# Substitutions in a minibinder against a UspA domain-containing protein

The target was a UspA domain-containing protein from Campylobacterota.

Target sequence: MIEIYNDLQSNVLKFKLSGLITAEDYENTLIPAIKEKLKKHRKIRILYHVTKEFKSYQLKAVIDDAKAGLMFFNAWEKIAVVSDVEWIINGVKAFSFIIPAKVKVFSNNEIGNARKWLYQNNI

Starting binder: SAFEEFKEFAEKIKERAKDKFSPKRIILLADFFDWLYDWLYDNREEIARRNPPGLAGAIRRYLSNLSAHLKIRAANQ

The predicted pose of the binder on its target:
Amino acid sequence: MIEIYNDLQSNVLKFKLSGLITAEDYENTLIPAIKEKLKKHRKIRILYHVTKEFKSYQLKAVIDDAKAGLMFFNAWEKIAVVSDVEWIINGVKAFSFIIPAKVKVFSNNEIGNARKWLYQNNI
Amino acid sequence: SAFEEFKEFAEKIKERAKDKFSPKRIILLADFFDWLYDWLYDNREEIARRNPPGLAGAIRRYLSNLSAHLKIRAANQ
């Protein structure tokens, strides 16, 4: 499941991932939310929170996630990835060279630091 | 390096696919790597602005080999 938390006062958009993540979660909720946010902001900041309740991705959902990151590559200002899942962390690092945004990975214990960094300007 | 980090990640995916993915899932993954191959070409100038020369080309060559390997493996299952 993907829950969306839209900060209407800023360019920050937050995603919370729990349980099984499906391609439908990306196609019907995440991608439309990004498109809507971009109508009002040229670049956006993302909190991508992989919670402790996260279980798995459908393979198509992983692919949709990667494609969305690359297709909107010019739209990202900052991405905070909060995850303890090793293959997700490794995937983020492997693709970071592509995205012209500041990307940082945080553990779930560091979510306060992730929020602080995400709202900071000039870093 | 960005190339070595990408290679390490892709090798882990290849090893997981070897024993754990159905032929349908292997083809889905190979098709994604083909898509990424084309995307890196289409965006090669943007990537070159932020990365060492030739990085996109090196990754594209690696992706081509990886996709071919995955397709052969799917055909042999």

All structures and outcomes here came from computed predictions, not from measurements.

## Round 1: p.Trp39Val

The predicted interface after p.Trp39Val was far less stable. Trp39, in the binder's second helix, had rested against target Leu70, Phe73 and Ile98; with valine, the binder could not be placed reliably. Valine was probably too short to cover this hydrophobic patch, and the starting binder remained the working design.

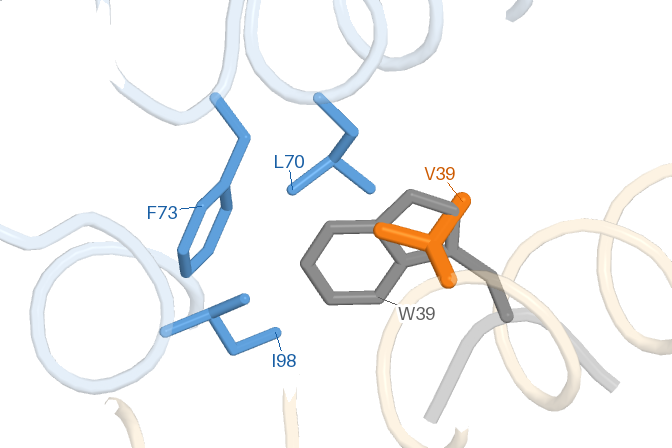
The p.Trp39Val site, with the old side chain in gray, the new one in orange and target Leu70, Phe73 and Ile98 in blue. Only one of the repeated predictions is pictured each time, with dashes for its possible hydrogen bonds; the text counts only contacts that most of the models share.

## Round 2: p.Asn76His

Bearing p.Asn76His, the binder was predicted to bind less strongly. Neither side chain at this position, near the end of helix 3, made a consistent target contact, so the contacts left the decline unexplained. Asn76 stayed.

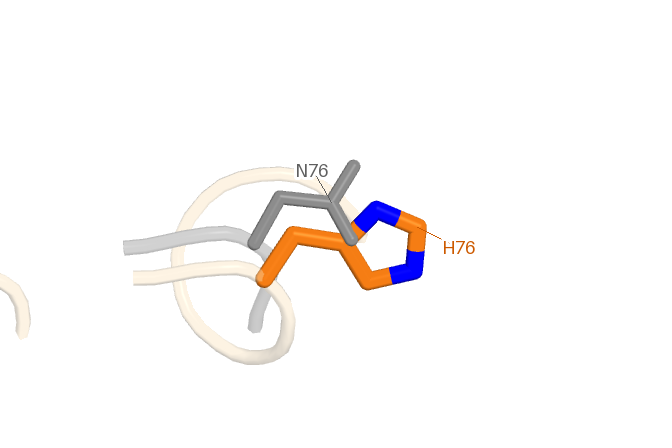
The p.Asn76His site, with no target residue near enough to draw.

## Round 3: p.Trp39Phe

Modelled binding by the p.Trp39Phe variant trailed that of the working design. Phenylalanine met the same target residues as tryptophan, Leu70, Phe73 and Ile98, and binder Phe6 gained a contact with target Ala94. An aromatic ring seemed sufficient to cover the patch, but the contacts did not reveal why this one fared worse. The substitution was set aside.

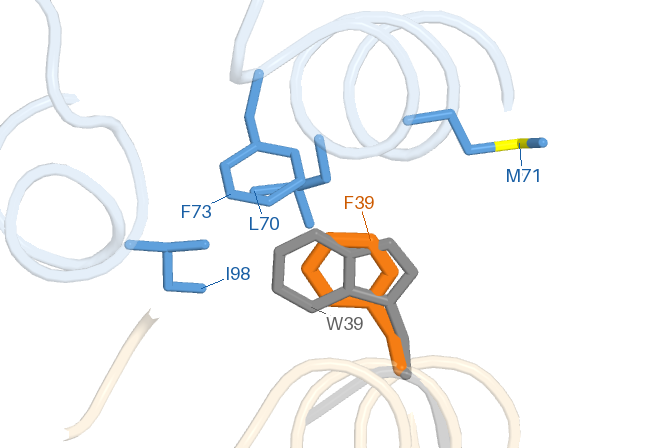
The p.Trp39Phe substitution beside target Leu70, Met71, Phe73 and Ile98.

## Round 4: p.Arg25Gln + p.Leu28Glu

After p.Arg25Gln + p.Leu28Glu, the computed interface was more stable. In helix 2, Gln25 kept arginine's contact with target Leu59. Leu28 had lain against target Leu59, Lys60 and Ile63, whereas Glu28 only grazed Leu59 and Ile63; binder Asn43 also lost target Phe73.

Extra packing was therefore an unlikely explanation. Removing a positive charge and adding a negative one may have suited the surroundings of target Lys60, although neither change was tested alone. Both entered the working design.

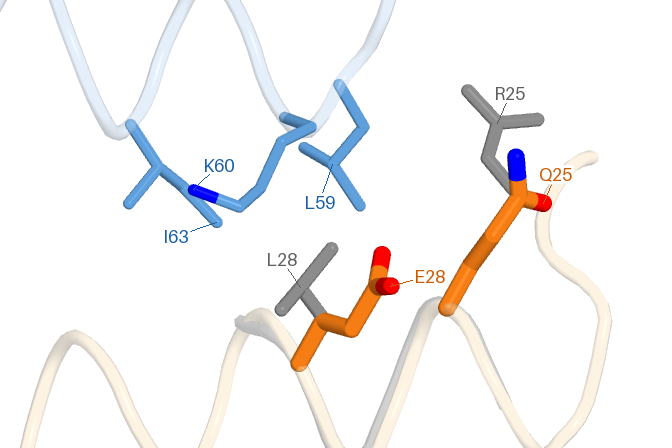
The p.Arg25Gln + p.Leu28Glu pair with target Leu59, Lys60 and Ile63.

## Round 5: p.Phe6Ile + p.Glu46Lys

With p.Phe6Ile + p.Glu46Lys, the binder was expected to bind more weakly. In helix 1, Ile6 reached target Ala94 and Phe97 as well as the Phe95 that phenylalanine had touched. In helix 2, Lys46 kept glutamate's contact with target Phe73.

Gains elsewhere included a salt bridge from binder Lys12 to target Glu86. However, binder Phe21 and Phe32 lost target Leu59 and Phe95, respectively, and binder Asn51 lost its hydrogen bond to the target backbone. These losses may have outweighed the gains, and the pair was dropped.

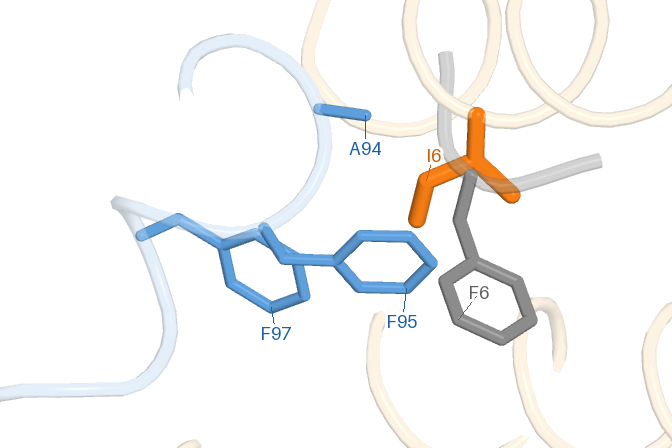
The p.Phe6Ile substitution with target Ala94, Phe95 and Phe97.

## Round 6: p.Arg73Phe + p.Asn76His

Predicted binding by the p.Arg73Phe + p.Asn76His variant surpassed that of the working design. Neither helix 3 position held a steady target contact before or after. Binder Asn43 regained target Phe73 while binder Phe32 lost target Phe95, an exchange that offered no clear explanation.

Because p.Asn76His alone had been unfavorable, the new phenylalanine or the combination was the likelier cause, though that earlier test used a different background. Both substitutions were carried forward.

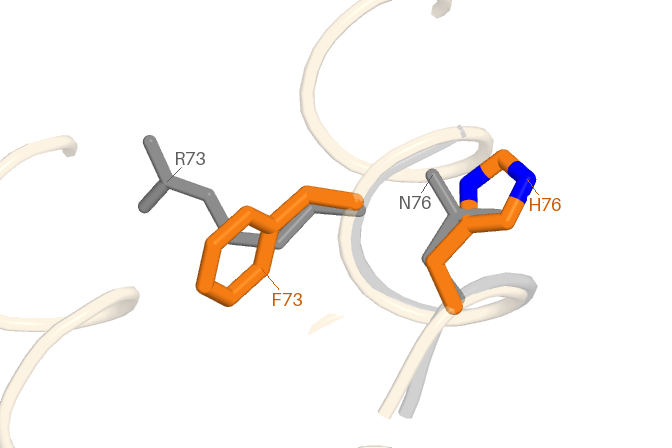
The p.Arg73Phe + p.Asn76His pair, with no target residue close enough to show.

## Round 7: p.Asn51Tyr

The modelled interface after p.Asn51Tyr was less stable. In the loop following helix 2, tyrosine preserved both asparagine's packing against target Phe97 and its hydrogen bond to that residue's backbone. Yet binder Leu36 lost target Phe95, and binder Asn43 lost target Phe73. Accommodating the larger ring may have unsettled helix 2. Asn51 was retained.

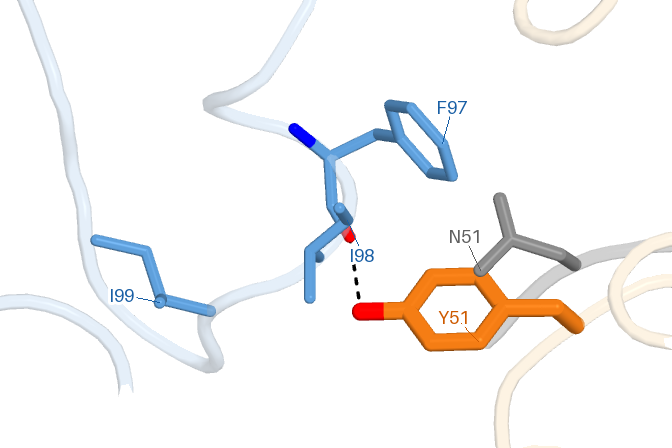
The p.Asn51Tyr substitution near target Phe97, Ile98 and Ile99.

## Round 8: p.Phe9Arg

Carrying p.Phe9Arg, the binder was predicted to bind far less strongly. Phe9, in helix 1, had covered target Asn90, Gly91, Ala94 and Phe95. Arginine hydrogen-bonded to Asn90 and still touched Ala94, but gave up Gly91 and Phe95 and sat close to target Lys93. The hydrogen bond probably could not repay the lost aromatic packing and the repulsion between positive charges. Phe9 stayed.

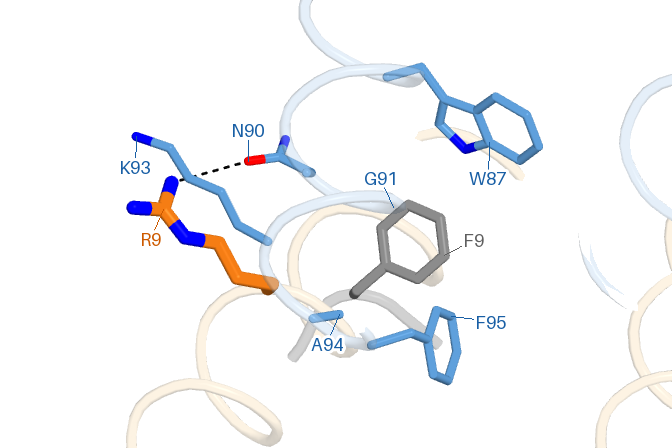
The p.Phe9Arg substitution among target Trp87, Asn90, Gly91, Lys93, Ala94 and Phe95.

## Round 9: p.Lys12Glu + p.Arg16Glu

Computed binding by the p.Lys12Glu + p.Arg16Glu variant resembled that of the working design. Neither original helix 1 residue had engaged the target consistently; afterwards, Glu12 merely brushed target Asn90 and Glu16 remained free. Binder Phe6 picked up target Ala94. The charge reversals were apparently too peripheral to matter and were not adopted.

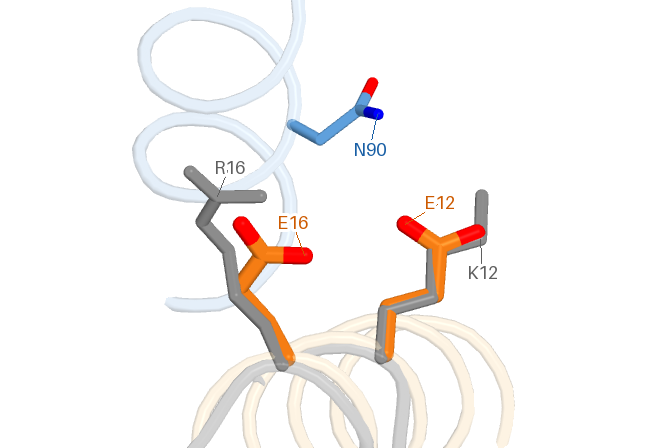
The p.Lys12Glu + p.Arg16Glu pair with target Asn90.

## Round 10: p.Trp39Phe

The predicted interface after p.Trp39Phe was more stable this time. Phenylalanine again kept tryptophan's contacts with target Leu70, Phe73 and Ile98, and binder Phe6 again gained target Ala94. Now, however, binder Phe32 also gained target Phe95, and binder Leu40 reached target Phe97.

With the substitutions from rounds 4 and 6 present, the smaller ring may have let helix 2 settle more closely. Phe39 joined the working design, showing that a substitution's effect can reverse with its background.

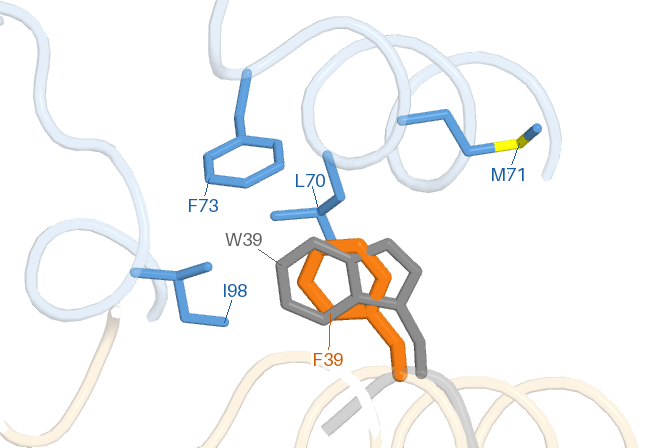
The p.Trp39Phe site with target Leu70, Met71, Phe73 and Ile98.

## Round 11: p.Gln25Glu + p.Phe32Tyr

Bearing p.Gln25Glu + p.Phe32Tyr, the binder had weaker predicted affinity. In helix 2, Glu25 still touched target Leu59, while Tyr32 kept target Ile63, Ala66 and Lys67 but lost Phe95. Tyrosine's hydroxyl may have been poorly suited to this largely nonpolar site, though the new charge at position 25 could also have contributed. Neither was kept.

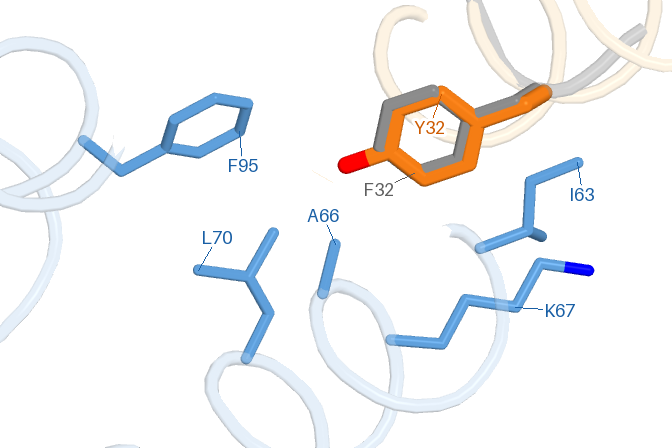
The p.Phe32Tyr substitution with target Ile63, Ala66, Lys67, Leu70 and Phe95.

## Round 12: p.Phe6Ser + p.Phe39Leu

Modelled binding by the p.Phe6Ser + p.Phe39Leu variant fell far behind that of the working design. Binder Phe6 had contacted target Ala94 and Phe95, and binder Phe39 had covered target Leu70, Phe73 and Ile98. Without the two rings, no dependable binding arrangement emerged. Lost hydrophobic packing was a likely cause, but the blame could not be divided. The pair was discarded.

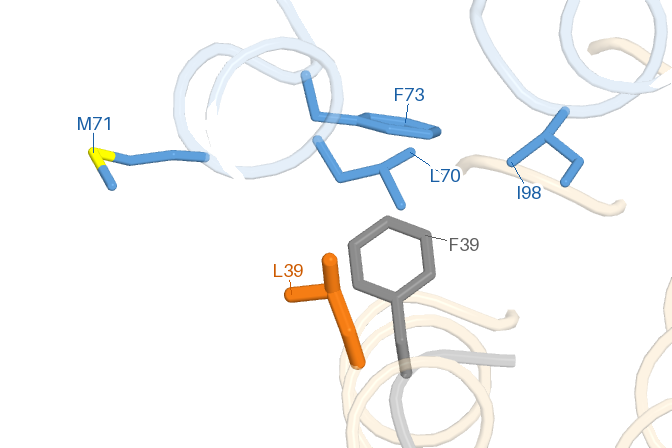
The p.Phe39Leu substitution beside target Leu70, Met71, Phe73 and Ile98.

## Round 13: p.His69Phe

After p.His69Phe, the computed interface was more stable. His69, in helix 3, had made no lasting target contact, whereas phenylalanine nestled against target Val62, Trp87, Gly91 and Phe95. A nonpolar ring plausibly suited this hydrophobic surface better than a polar imidazole.

The binder also shifted on the target. Its Glu28, Leu29 and Arg61 gained target Lys60, Leu59 and Phe97, respectively, while in helix 1, Phe6 released target Ala94 and Phe95 and Phe9 released target Asn90. The substitution was carried forward.

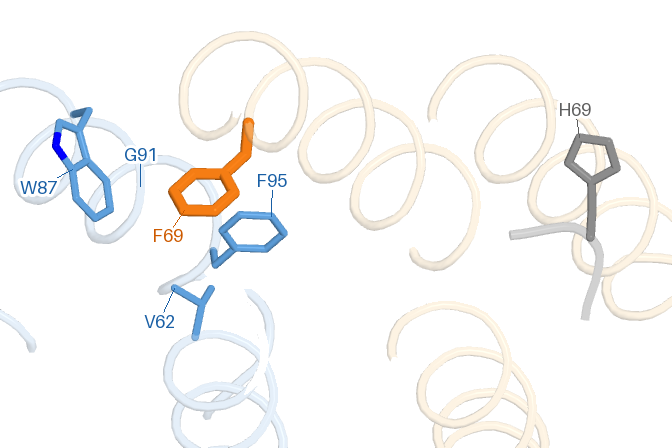
The p.His69Phe substitution with target Val62, Trp87, Gly91 and Phe95, the old binder overlaid on the new pose.

## Round 14: p.Leu29Tyr + p.Ile72Leu

With p.Leu29Tyr + p.Ile72Leu, the binder was expected to bind far more weakly. Leu29, in helix 2, had pressed against target Leu59, but tyrosine only skimmed target Ile63. In helix 3, Ile72 had lightly touched target Trp87, and leucine made similarly faint contact with Trp87 and Asn90. A poor fit for the bulky tyrosine was plausible, although its effect was not isolated. Both were rejected.

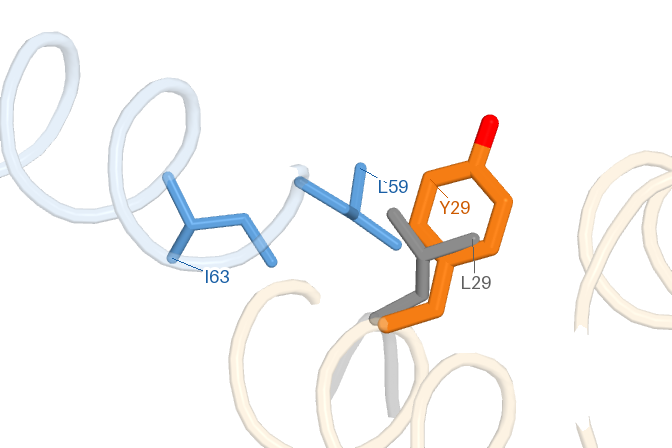
The p.Leu29Tyr substitution near target Leu59 and Ile63.

## Round 15: p.Phe32Ile

Predicted binding by the p.Phe32Ile variant trailed that of the working design by a wide margin. Isoleucine kept target Ile63 and Lys67 but no longer reached Ala66, and a new contact between binder Ile47 and target Ile98 did not compensate. The shorter, branched side chain probably could not fill the space occupied by a flat ring. Phe32 stayed.

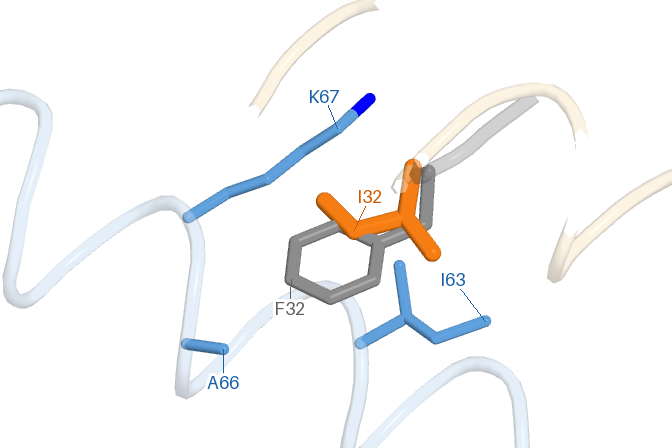
The p.Phe32Ile substitution with target Ile63, Ala66 and Lys67.

## Round 16: p.Phe21Gln

The modelled interface after p.Phe21Gln was less stable. Phe21, in the loop before helix 2, had leaned on target Leu59, which glutamine scarcely reached. A polar amide was presumably a poorer partner for leucine, and Phe21 was retained.

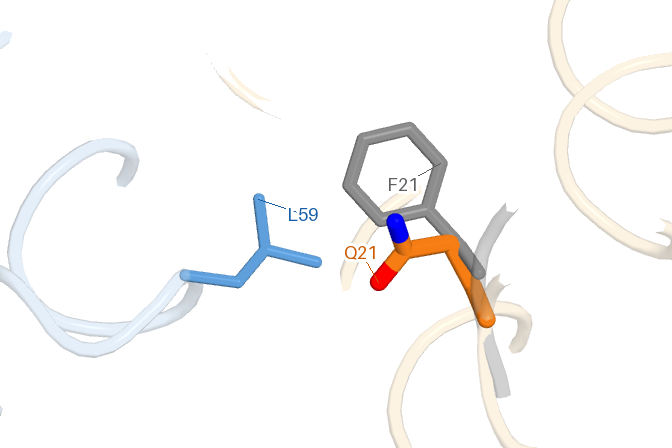
The p.Phe21Gln substitution beside target Leu59.

## The final design

The best design carried p.Arg25Gln + p.Leu28Glu + p.Trp39Phe + p.His69Phe + p.Arg73Phe + p.Asn76His. Its interface was confidently modelled, and its predicted binding far surpassed that of the starting binder.

Final binder: SAFEEFKEFAEKIKERAKDKFSPKQIIELADFFDWLYDFLYDNREEIARRNPPGLAGAIRRYLSNLSAFLKIFAAHQ

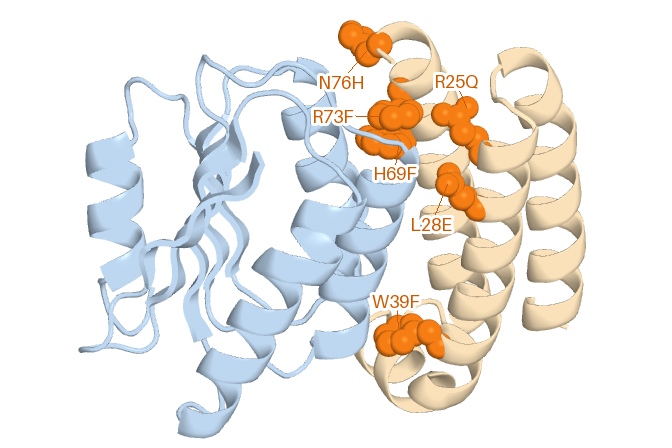
The whole final complex, with the target in pale blue, the binder in pale orange and the substituted side chains as orange spheres.

## What this target wants from a binder

The predictions favored broad hydrophobic packing from binder helices 2 and 3. In helix 2, they preferred Phe32 against target Ile63, Ala66 and Lys67, and an aromatic residue at position 39 against target Leu70 and Phe73, with the better ring depending on background. Around target Leu59 and Lys60, they favored nonpolar binder Phe21 and Leu29, together with the Gln25 and Glu28 pair.

In helix 3, they favored Phe69 against target Val62, Trp87, Gly91 and Phe95. Binder Phe73 and His76, without steady contacts when introduced, both met target Trp87 in the final model, the former also reaching target Tyr57, Leu59 and Val62. Binder Tyr62 covered target Phe95, Phe97 and Ile98, and binder Asn65 hydrogen-bonded to the backbone of target Ala94, though neither position was varied.

The predictions disfavored aliphatic replacements for the rings at binder positions 32 and 39, glutamine at 21, tyrosine at 51 and, in the earlier pose, arginine at 9 beside target Lys93. Tyrosine at binder position 29 or 32 was also suspect, although each was tested only as part of a pair.